# Shaping a nanobody against a sulfur carrier protein

The starting design is a 124-residue nanobody, and it has no settled place on its target: the prediction cannot position it with confidence. That target is the sulfur carrier subunit of molybdopterin synthase, from Betaproteobacteria. Every structure and binding outcome here is computed, and none is measured.

Target sequence: MKIRILFFASLREQLGTGAEEIELPADVATVSALRAHLKARGGAYAKAFADKSLVRIAVNQEMVSPADAVKQGDEVAFFPPVTGG

Starting nanobody: DVQLVESGGGLVQPGGSLRLSCAYSGSIDYLFAVDWYRQAPGKERELVAGIRNGYGDRADSTNYADSVKGRFTISRDSAKNTVYLQMNSLKPEDTAVYYCNAKVLVRGQLGHYWGQGTQVTVSS

Predicted complex (target, then binder):
């Protein structure tokens, strides 16, 4: 399964990239599984996607829940929430 | 605030052409996509064309409804904060109010915004 991922704001800075295309194993088919897959890369990814980290996720320009599906050709955006006001 | 303003609508004869503009403004962190929809009297609003921002060095990607493919072209001029819909070979069934919709990131929030619409009338 091939998807496009985008990183914004402090995530983009922390990870050193704004976009990539990624090939996923067949068992990585949900938003939560995708987040765990990225966390498993280690390094900056392990820190950015640590369980305590507040990261918002959109699939194809719609906000999603952890159980929602990720499909072939999806665009998945990761961005931090607004702090304060 | 994010604002979208459509323009370029009007009356045109069958076979004619129009170019619609969707000018977007406001404190936008990232523009994901702009879509053109249309709604004819008594009908549901339908997707006409869409353009997805090609982040970084990637080219934008486009999609079209079957009814307009080959006749309409969507494009973006990021320097002017404007998306265009070039409509050629217009038919009476293209008569509708045309709306743009933008999907944007604003201060860590995903937002969907609509313009007010512009009327296109194709009649002899």
């Amino acid at each position: 399964m091939k998807i496009r991922i985008l990183f914004f704001a402090s995530l983009r800075e922390q990870l050193g990239t704004g976009a990539e295309e990624i090939e996923l194993p067949a068992d990585v088919a949900t938003v939560s599984a995708l987040r765990a897959h990225l966390k498993a890369r280690g390094g900056a990814y392990a820190k950015a996607f640590a369980d305590k980290s507040l990261v918002r996720i959109a699939v194809n320009q719609e906000m999603v829940s952890p159980a929602d599906a990720v499909k072939q050709g999806d665009e998945v955006a990761f961005f931090p929430p607004v702090t304060g006001g | 605030d994010v604002q979208l303003v459509e323009s370029g609508g009007g009356l045109v004869q069958p076979g004619g052409s129009l170019r619609l503009s969707c000018a977007y403004s406001g404190s936008i962190d990232y523009l994901f996509a702009v879509d053109w929809y249309r709604q004819a009297p008594g009908k549901e609003r339908e997707l006409v064309a869409g353009i997805r921002n090609g982040y970084g060095d990637r080219a934008d990607s486009t999609n079209y409804a079957d009814s307009v493919k080959g006749r309409f072209t969507i494009s973006r001029d990021s320097a002017k904060n404007t998306v265009y819909l070039q409509m050629n070979s217009l038919k009476p069934e293209d008569t509708a109010v045309y709306y743009c919709n933008a999907k944007v990131l604003v201060r860590g929030q995903l937002g969907h915004y609509w313009g007010q619409g512009t009327q296109v009338t194709v009649s002899s």

Each step makes substitutions in the incumbent, the best design so far, and is judged against it. Residues are numbered sequentially along each chain, not by an antibody scheme. Substitutions are always in the nanobody, whose binding loops are CDR1, CDR2 and CDR3.

## 1. What does Phe32Ser + Tyr55Asn + Leu110Tyr do?

Result: Predicted affinity falls. Small polar residues replace aromatic rings in CDR1 and CDR2, while CDR3 gains a ring. Neither design is placed reliably, so contacts cannot explain the difference.

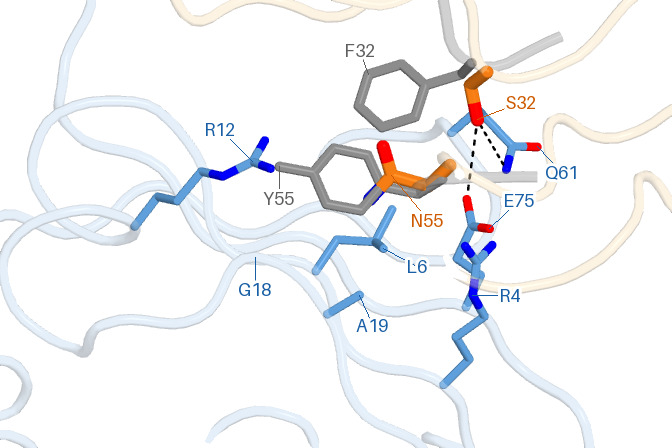
Tyr55Asn and Phe32Ser near the target's Arg4, Leu6 and Gln61, with old side chains gray, new ones orange and target residues blue. Throughout, dashed lines are the polar contacts of just the one model drawn; the text follows the consensus of the predictions, so the two can differ.

## 2. How does Leu110Phe fare?

Result: It is a poorer predicted binder. This CDR3 position stays hydrophobic but becomes larger and flatter. The pose remains uncertain, leaving no contacts to interpret, and the starting design stays.

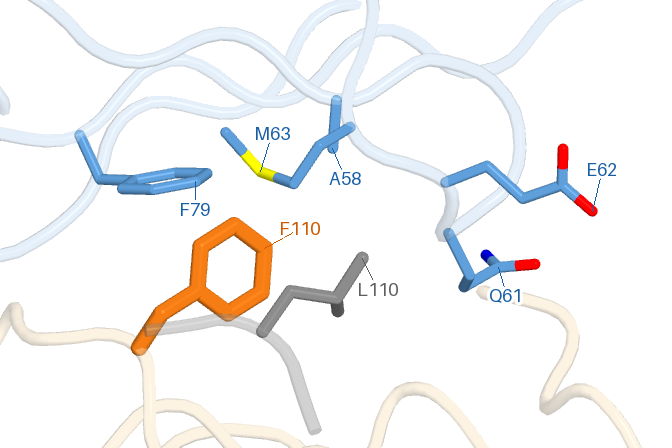
Leu110Phe beside the target's Gln61, Glu62 and Met63.

## 3. What happens with Phe32Met?

Result: Predicted affinity rises, and this becomes the incumbent. The nanobody now takes a defined position, with Met32 in CDR1 resting against the target's Phe8 and Gln61. The credit belongs to this lone substitution. Methionine is hydrophobic yet flexible, and may fit where a rigid ring does not.

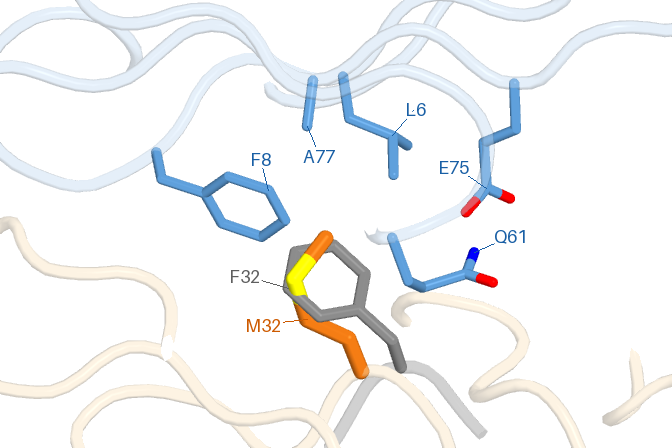
Phe32Met with the target's Leu6, Phe8 and Gln61.

## 4. What comes of Tyr30Ser + Gly54Phe + Arg58His + Lys103Arg?

Result: Predicted affinity falls sharply, and the pose becomes unreliable. In the incumbent, Tyr30 lies against the target's Phe8 and Lys103 against its Gln61. In CDR2, the Gly54 backbone hydrogen-bonds to target Arg4, while Arg58 forms a salt bridge with target Glu21. Losing the tyrosine ring, crowding the glycine site or weakening that charge pair could each contribute.

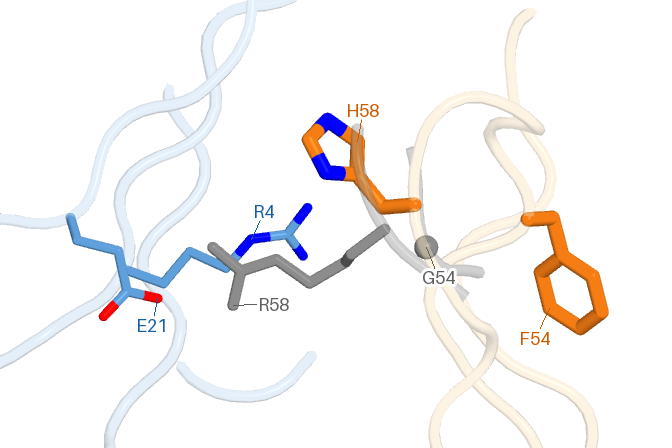
Arg58His and Gly54Phe, overlaid on the earlier pose, near the target's Arg4 and Glu21.

## 5. How does Tyr55Phe + Gly56Glu + Leu105Ile compare?

Result: The variant is a better predicted binder, and all three substitutions carry forward. Gly56 had no steady contact, whereas Glu56 forms a salt bridge with Arg12 on a target helix and lies along the target's Gly18 and Ala19. Phe55 keeps the tyrosine's contact with target Leu6 and Phe8, adding a backbone hydrogen bond to target Arg4.

In CDR3, Ile105 meets the target's Phe8 and Phe79 just as leucine did. Elsewhere, Met32 loses touch with target Gln61. The new charge pair is a plausible source of the gain, but is not tested alone.

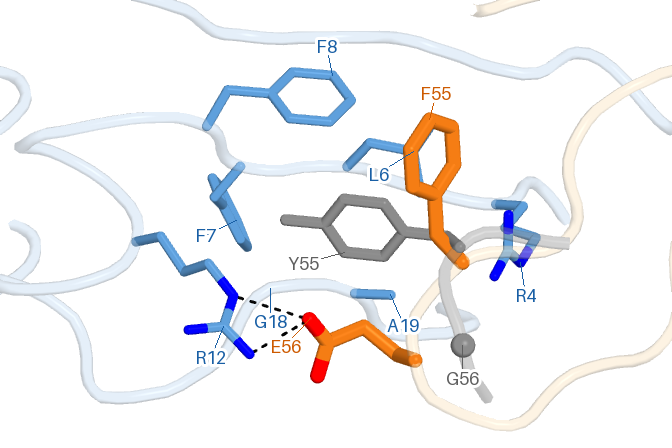
Tyr55Phe and Gly56Glu among the target's Leu6, Phe8, Arg12 and Ala19.

## 6. What does Arg52Tyr + Phe55Asp + Gly108Phe change?

Result: Predicted affinity drops steeply, with no dependable pose. Arg52 only grazed the target's Gln61 and Glu75, but the other positions were more engaged. Aspartate puts a charge where Phe55 covered the target's hydrophobic Leu6 and Phe8. Phenylalanine adds bulk where the Gly108 backbone bonded to target Arg56. Either could be costly.

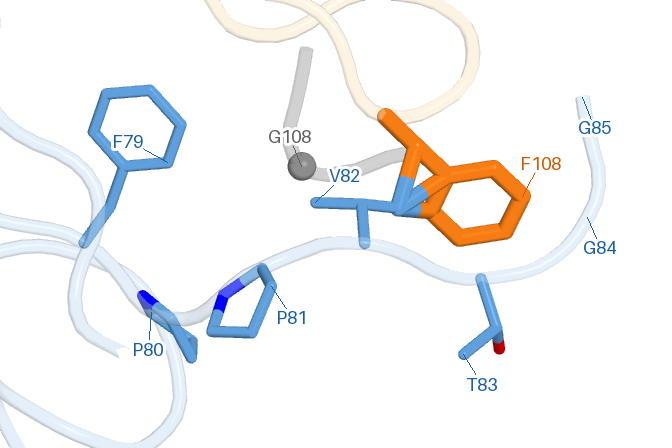
Gly108Phe beside the target's Phe79, Pro81 and Thr83.

## 7. Where does Tyr30Ile + Ala33Thr + Gly54Gln + Phe55Trp lead?

Result: This is a much poorer predicted binder, and its placement is uncertain. Tyr30 both touched the target's Phe8 and hydrogen-bonded to its Ala9 backbone, a pairing that isoleucine's side chain cannot offer. The other substitutions enlarge residues already against the target: Ala33 at its Gln61, Gly54 at its Arg4, and Phe55 at its Leu6 and Phe8. Crowding is a possible cause.

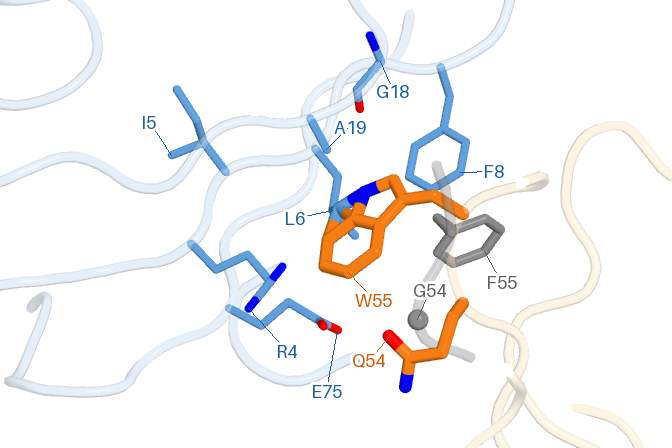
Phe55Trp and Gly54Gln near the target's Arg4, Leu6 and Phe8.

## 8. What is the effect of Phe55Tyr + Lys103Arg + His112Ser?

Result: Predicted affinity falls, although the pose holds. His112 in CDR3 hydrogen-bonded to the target's Gln61 backbone and leaned on its Glu62, while the shorter serine makes no steady contact. Arg103 touches target Gln61 as lysine did. Tyr55 keeps the hydrophobic contacts, reaches target Gly18 and trades the bond to target Arg4 for one to the Phe7 backbone.

Other contacts appear: Asp57 pairs with target Arg4, Met32 touches target Gln61 and Leu110 touches target Glu62. Even so, the incumbent stays, perhaps because the histidine's contacts matter more.

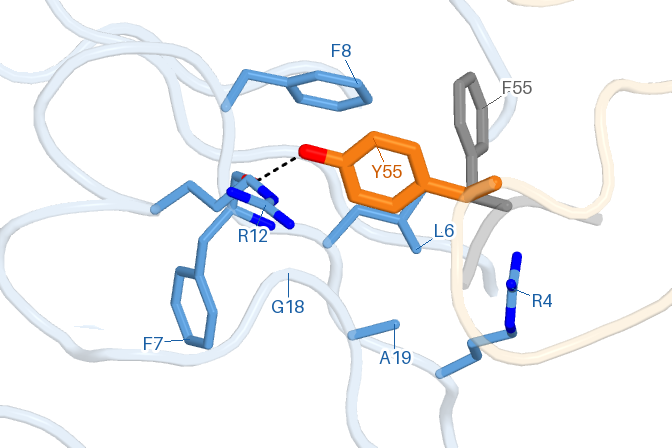
Phe55Tyr with the target's Arg4, Leu6, Phe7 and Phe8.

## 9. How does Asn53Glu + Arg58Tyr + Leu110Thr + His112Glu perform?

Result: There is a large fall in predicted affinity, and no trustworthy pose. Asn53 had no steady contact, but Arg58 supplied the salt bridge to target Glu21, and Leu110 lay against the target's Gln61 and Met63. Threonine offers less hydrophobic surface there. Glutamate at 112 also brings negative charge to where histidine touched target Glu62, which may cause repulsion.

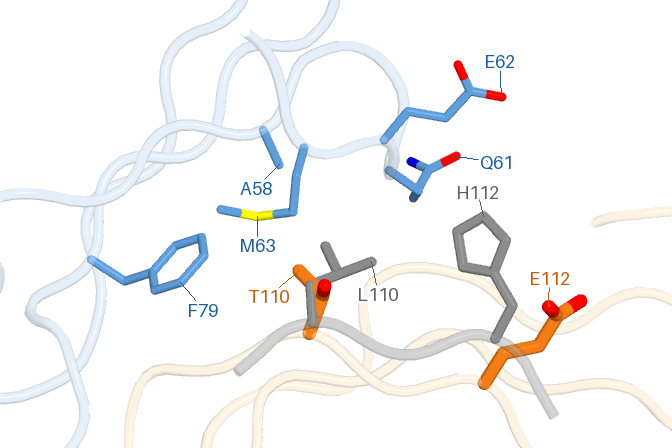
Leu110Thr and His112Glu by the target's Gln61, Glu62 and Met63.

## 10. What follows from Tyr30Arg + Asn53Leu + Phe55Leu?

Result: The design is a far poorer predicted binder and cannot be placed with confidence. Asn53 had no stable partner, but Tyr30 and Phe55 both set aromatic rings against the target's Phe8. Removing them together plausibly weakens the packing around that residue, even though leucine remains hydrophobic.

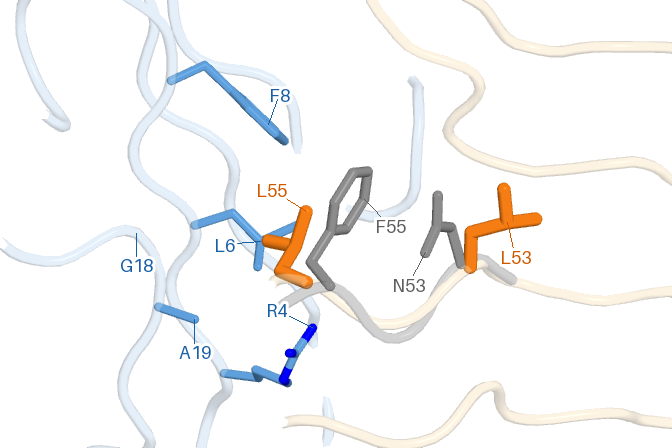
Phe55Leu and Asn53Leu, overlaid on the earlier pose, near the target's Arg4, Leu6 and Phe8.

## 11. What does Ala33Lys + Arg58Trp + Val104Ile do?

Result: Predicted affinity rises sharply, giving a new incumbent. Arg58 paired with target Glu21 but also sat close to the like-charged target Arg4. Trp58 gives up the salt bridge, removes that possible repulsion and spreads against the target's Arg4, Ala19 and Glu20. Lys33 touches target Gln61 as alanine did, and position 104 still has no steady contact.

Elsewhere, Gly54 loses its bond to target Arg4, while Asp29 in CDR1 gains hydrogen bonds to Thr83 and the Gly84 backbone in the target's C-terminal tail. The benefit may therefore come partly from a shift across the interface, and no single substitution can claim it.

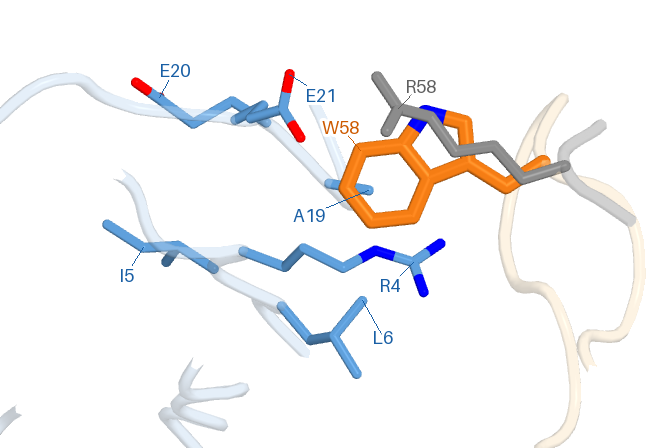
Arg58Trp alongside the target's Arg4, Ala19, Glu20 and Glu21.

## 12. How does Arg52Lys + Glu56Gly + Ile105Leu + Arg107Tyr fare?

Result: Predicted affinity falls a long way, and the pose is no longer secure. Arg52 forms a salt bridge with target Glu75 in the incumbent, and lysine keeps the charge but changes the geometry. Glycine cannot replace Glu56's pairing with target Arg12. Ile105 sat against the target's Phe8, Phe79 and Thr83, whereas Arg107 only skimmed the tail. Disturbed charge pairs are one likely explanation.

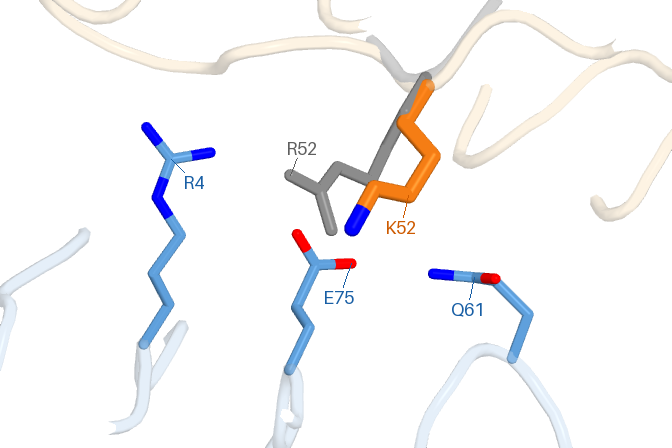
Arg52Lys near the target's Arg4, Gln61 and Glu75.

## 13. What happens with Asp29Ser + Glu56Phe + Arg107Gln + Gly108Ser?

Result: The variant is a much poorer predicted binder, though it keeps a defined pose. Ser29 loses the aspartate's bonds to the target's tail. Phe56 touches the target's Phe8, Arg12, Gly18 and Ala19, but cannot make a salt bridge.

Gly108's backbone bonds to target Arg56 and Thr83 give way to Ser108 contacts with target Pro81 and Val82, including a hydrogen bond to the latter's backbone. Gln107 also meets target Val82, while Tyr30 and Ile105 lose target Thr83. The new packing apparently cannot replace the lost polar contacts and the hold on Thr83.

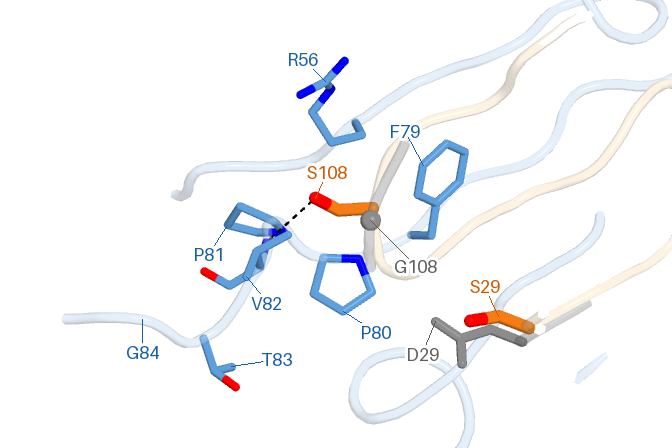
Gly108Ser and Asp29Ser around the target's Arg56, Val82, Thr83 and Gly84.

## 14. What comes of Tyr30Lys + Lys103Asn + Arg107Trp + Leu110Glu?

Result: Predicted affinity drops heavily, leaving the placement in doubt. Charged residues replace Tyr30, against the target's Phe8, and Leu110, against its Gln61 and Met63. Both sites probably suit uncharged surfaces better. Asparagine also shortens the side chain at 103, which touched target Gln61, and tryptophan adds bulk at the lightly engaged position 107.

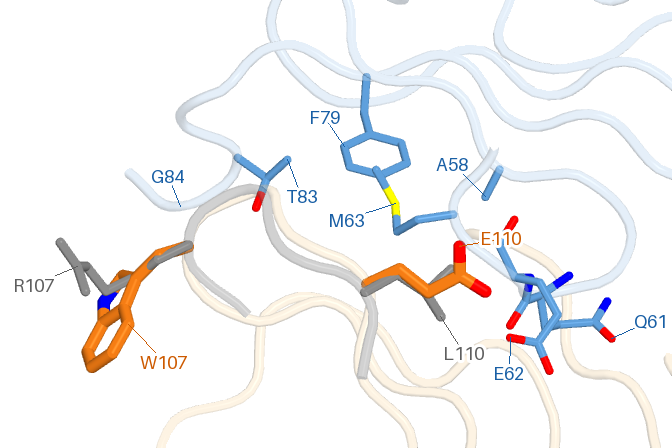
Leu110Glu and Arg107Trp, overlaid on the earlier pose, near the target's Gln61, Met63 and Thr83.

## 15. How does Asp57Gly + Trp58Arg + Arg107Asp + Gln109Phe compare?

Result: This is a better predicted binder and takes over as incumbent. Where Arg107 only brushed the tail, Asp107 makes a backbone hydrogen bond to target Thr83. Position 57 still has no steady contact, and Phe109, like glutamine, only grazes the target's Arg56 and Phe79.

Arg58 retains just the target Ala19 contact, so tryptophan is not essential in this setting. The added bond to the tail may help, as may a more flexible CDR2, but the contacts do not settle the cause.

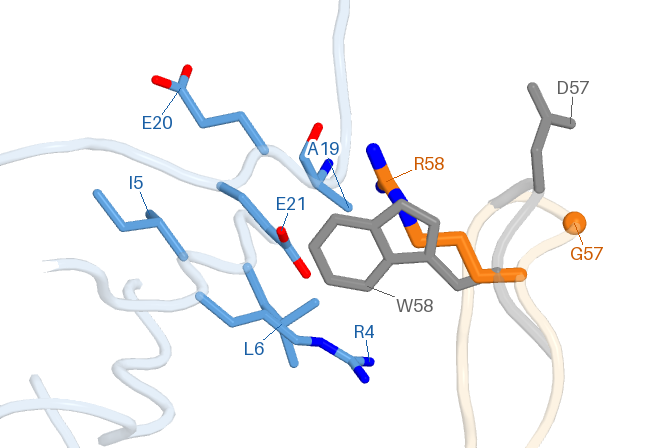
Trp58Arg and Asp57Gly near the target's Arg4, Ala19 and Glu20.

## 16. What does Gly54Thr + Glu56Asp + Ile105Arg change?

Result: Predicted affinity falls steeply, and no convincing pose remains. Gly54, again bonded to target Arg4 in the incumbent, gains a branched side chain. Aspartate keeps Glu56's charge but may be too short to reach target Arg12. Arginine brings a charge to where Ile105 lay against the target's Phe8 and Phe79, a likely mismatch.

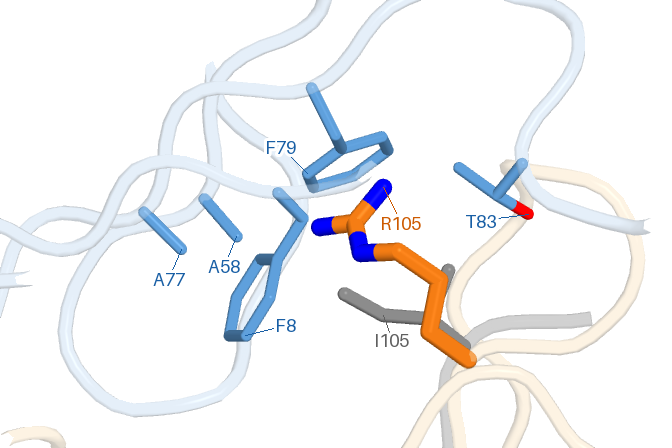
Ile105Arg, overlaid on the earlier pose, by the target's Phe8, Phe79 and Thr83.

## 17. How does Leu110Arg fare?

Result: It makes a far poorer predicted binder, with no reliable placement. Here the cost traces to a single position. Leu110 rested against the target's Gln61 and Met63, and arginine is both longer and charged. Since phenylalanine also lowered predicted affinity in step 2, the site seems to favor leucine's size and shape as well as its hydrophobicity.

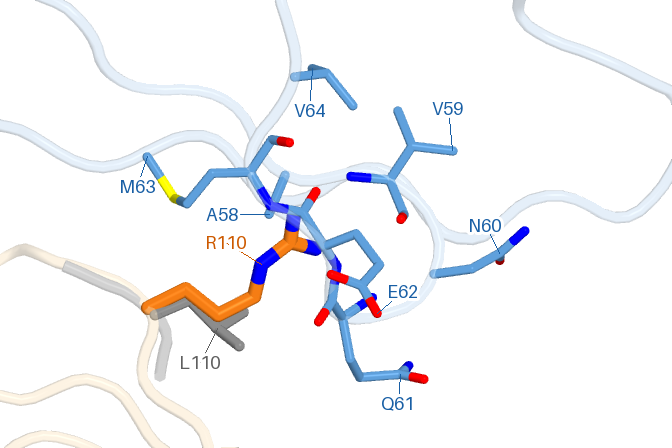
Leu110Arg, overlaid on the earlier pose, beside the target's Gln61, Glu62 and Met63.

## 18. Where does Glu56Gly + Ile105Leu + Gly108Asp lead?

Result: Predicted affinity is much lower, and the pose is unresolved. As in step 12, the side chain that pairs with target Arg12 is removed, and the one against target Phe8 and Phe79 is reshaped. Aspartate at 108 may also disturb the backbone that bonded to target Arg56 and Thr83. These effects cannot be separated.

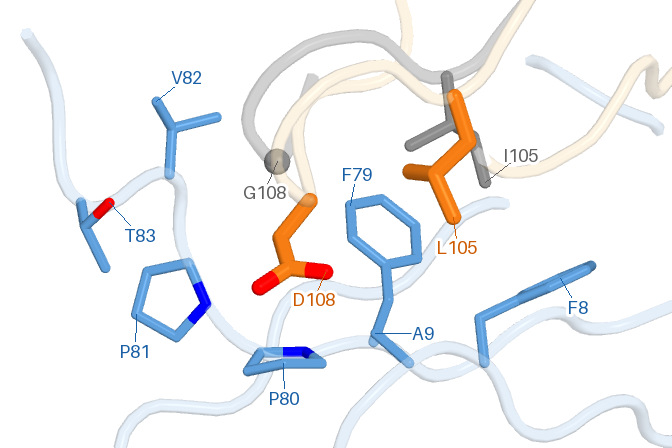
Gly108Asp and Ile105Leu near the target's Phe8, Phe79 and Thr83.

## 19. What is the effect of Tyr30Val + Asn53Tyr + Phe55Trp?

Result: The variant is a much poorer predicted binder, without a settled pose. Valine lacks Tyr30's ring, which touched target Phe8 and Thr83, and its side chain cannot bond to the target's Ala9 backbone. Larger residues also replace Asn53, which brushed target Arg4, and Phe55, which covered target Leu6 and Phe8. Lost packing and added crowding could both contribute.

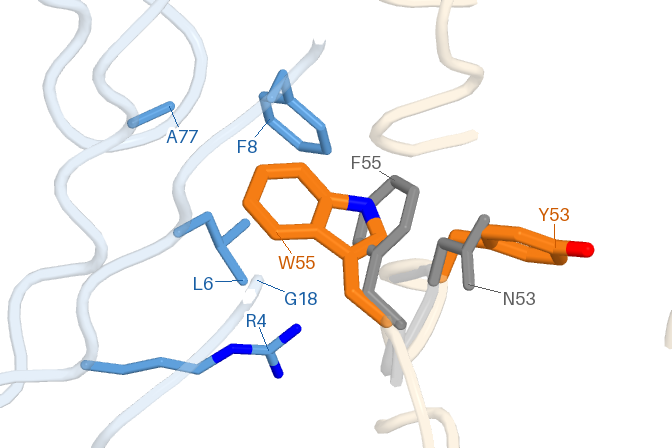
Phe55Trp and Asn53Tyr, overlaid on the earlier pose, near the target's Arg4, Leu6 and Phe8.

## The final design

The incumbent from step 15 is the best overall. It is a far better predicted binder than the start, and its interface is modelled with confidence. It carries Phe32Met + Ala33Lys + Tyr55Phe + Gly56Glu + Asp57Gly + Val104Ile + Leu105Ile + Arg107Asp + Gln109Phe.

Final nanobody: DVQLVESGGGLVQPGGSLRLSCAYSGSIDYLMKVDWYRQAPGKERELVAGIRNGFEGRADSTNYADSVKGRFTISRDSAKNTVYLQMNSLKPEDTAVYYCNAKIIVDGFLGHYWGQGTQVTVSS

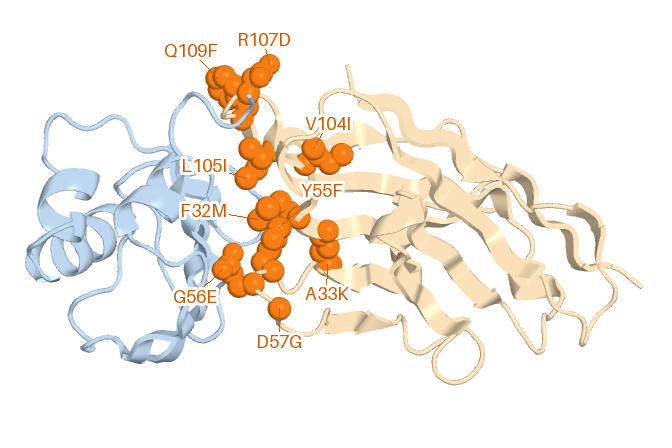
The whole final complex, with the target pale blue, the nanobody pale orange and side chains that differ from the start shown as orange spheres.

## What this target wants

The predictions favor a hydrophobic center on the target's strands, around its Leu6, Phe8 and Phe79. The nanobody covers this with flexible Met32, aromatic Tyr30 and Phe55, and branched Ile105, with Tyr30 also bonding to the target's Ala9 backbone. Nearby, leucine is favored at 110, against target Gln61 and Met63, while Lys33, Lys103 and His112 also engage target Gln61.

Around that center, the favored designs match charges: Glu56 to target Arg12, and Arg52 to target Glu75. They hold the target's tail at Thr83 through Asp29 and the backbones of Asp107 and Gly108. They also keep glycine at 54 and 108, where the nanobody's backbone bonds to target Arg4 and Arg56, respectively.

The predictions weigh against putting charge into the hydrophobic contacts, removing the ring at 30, enlarging those glycines, or shortening or neutralizing Glu56. The preferences for methionine over phenylalanine at 32, and for leucine over phenylalanine or arginine at 110, rest on single substitutions. The rest are inferred from contacts and combined changes, and are less certain.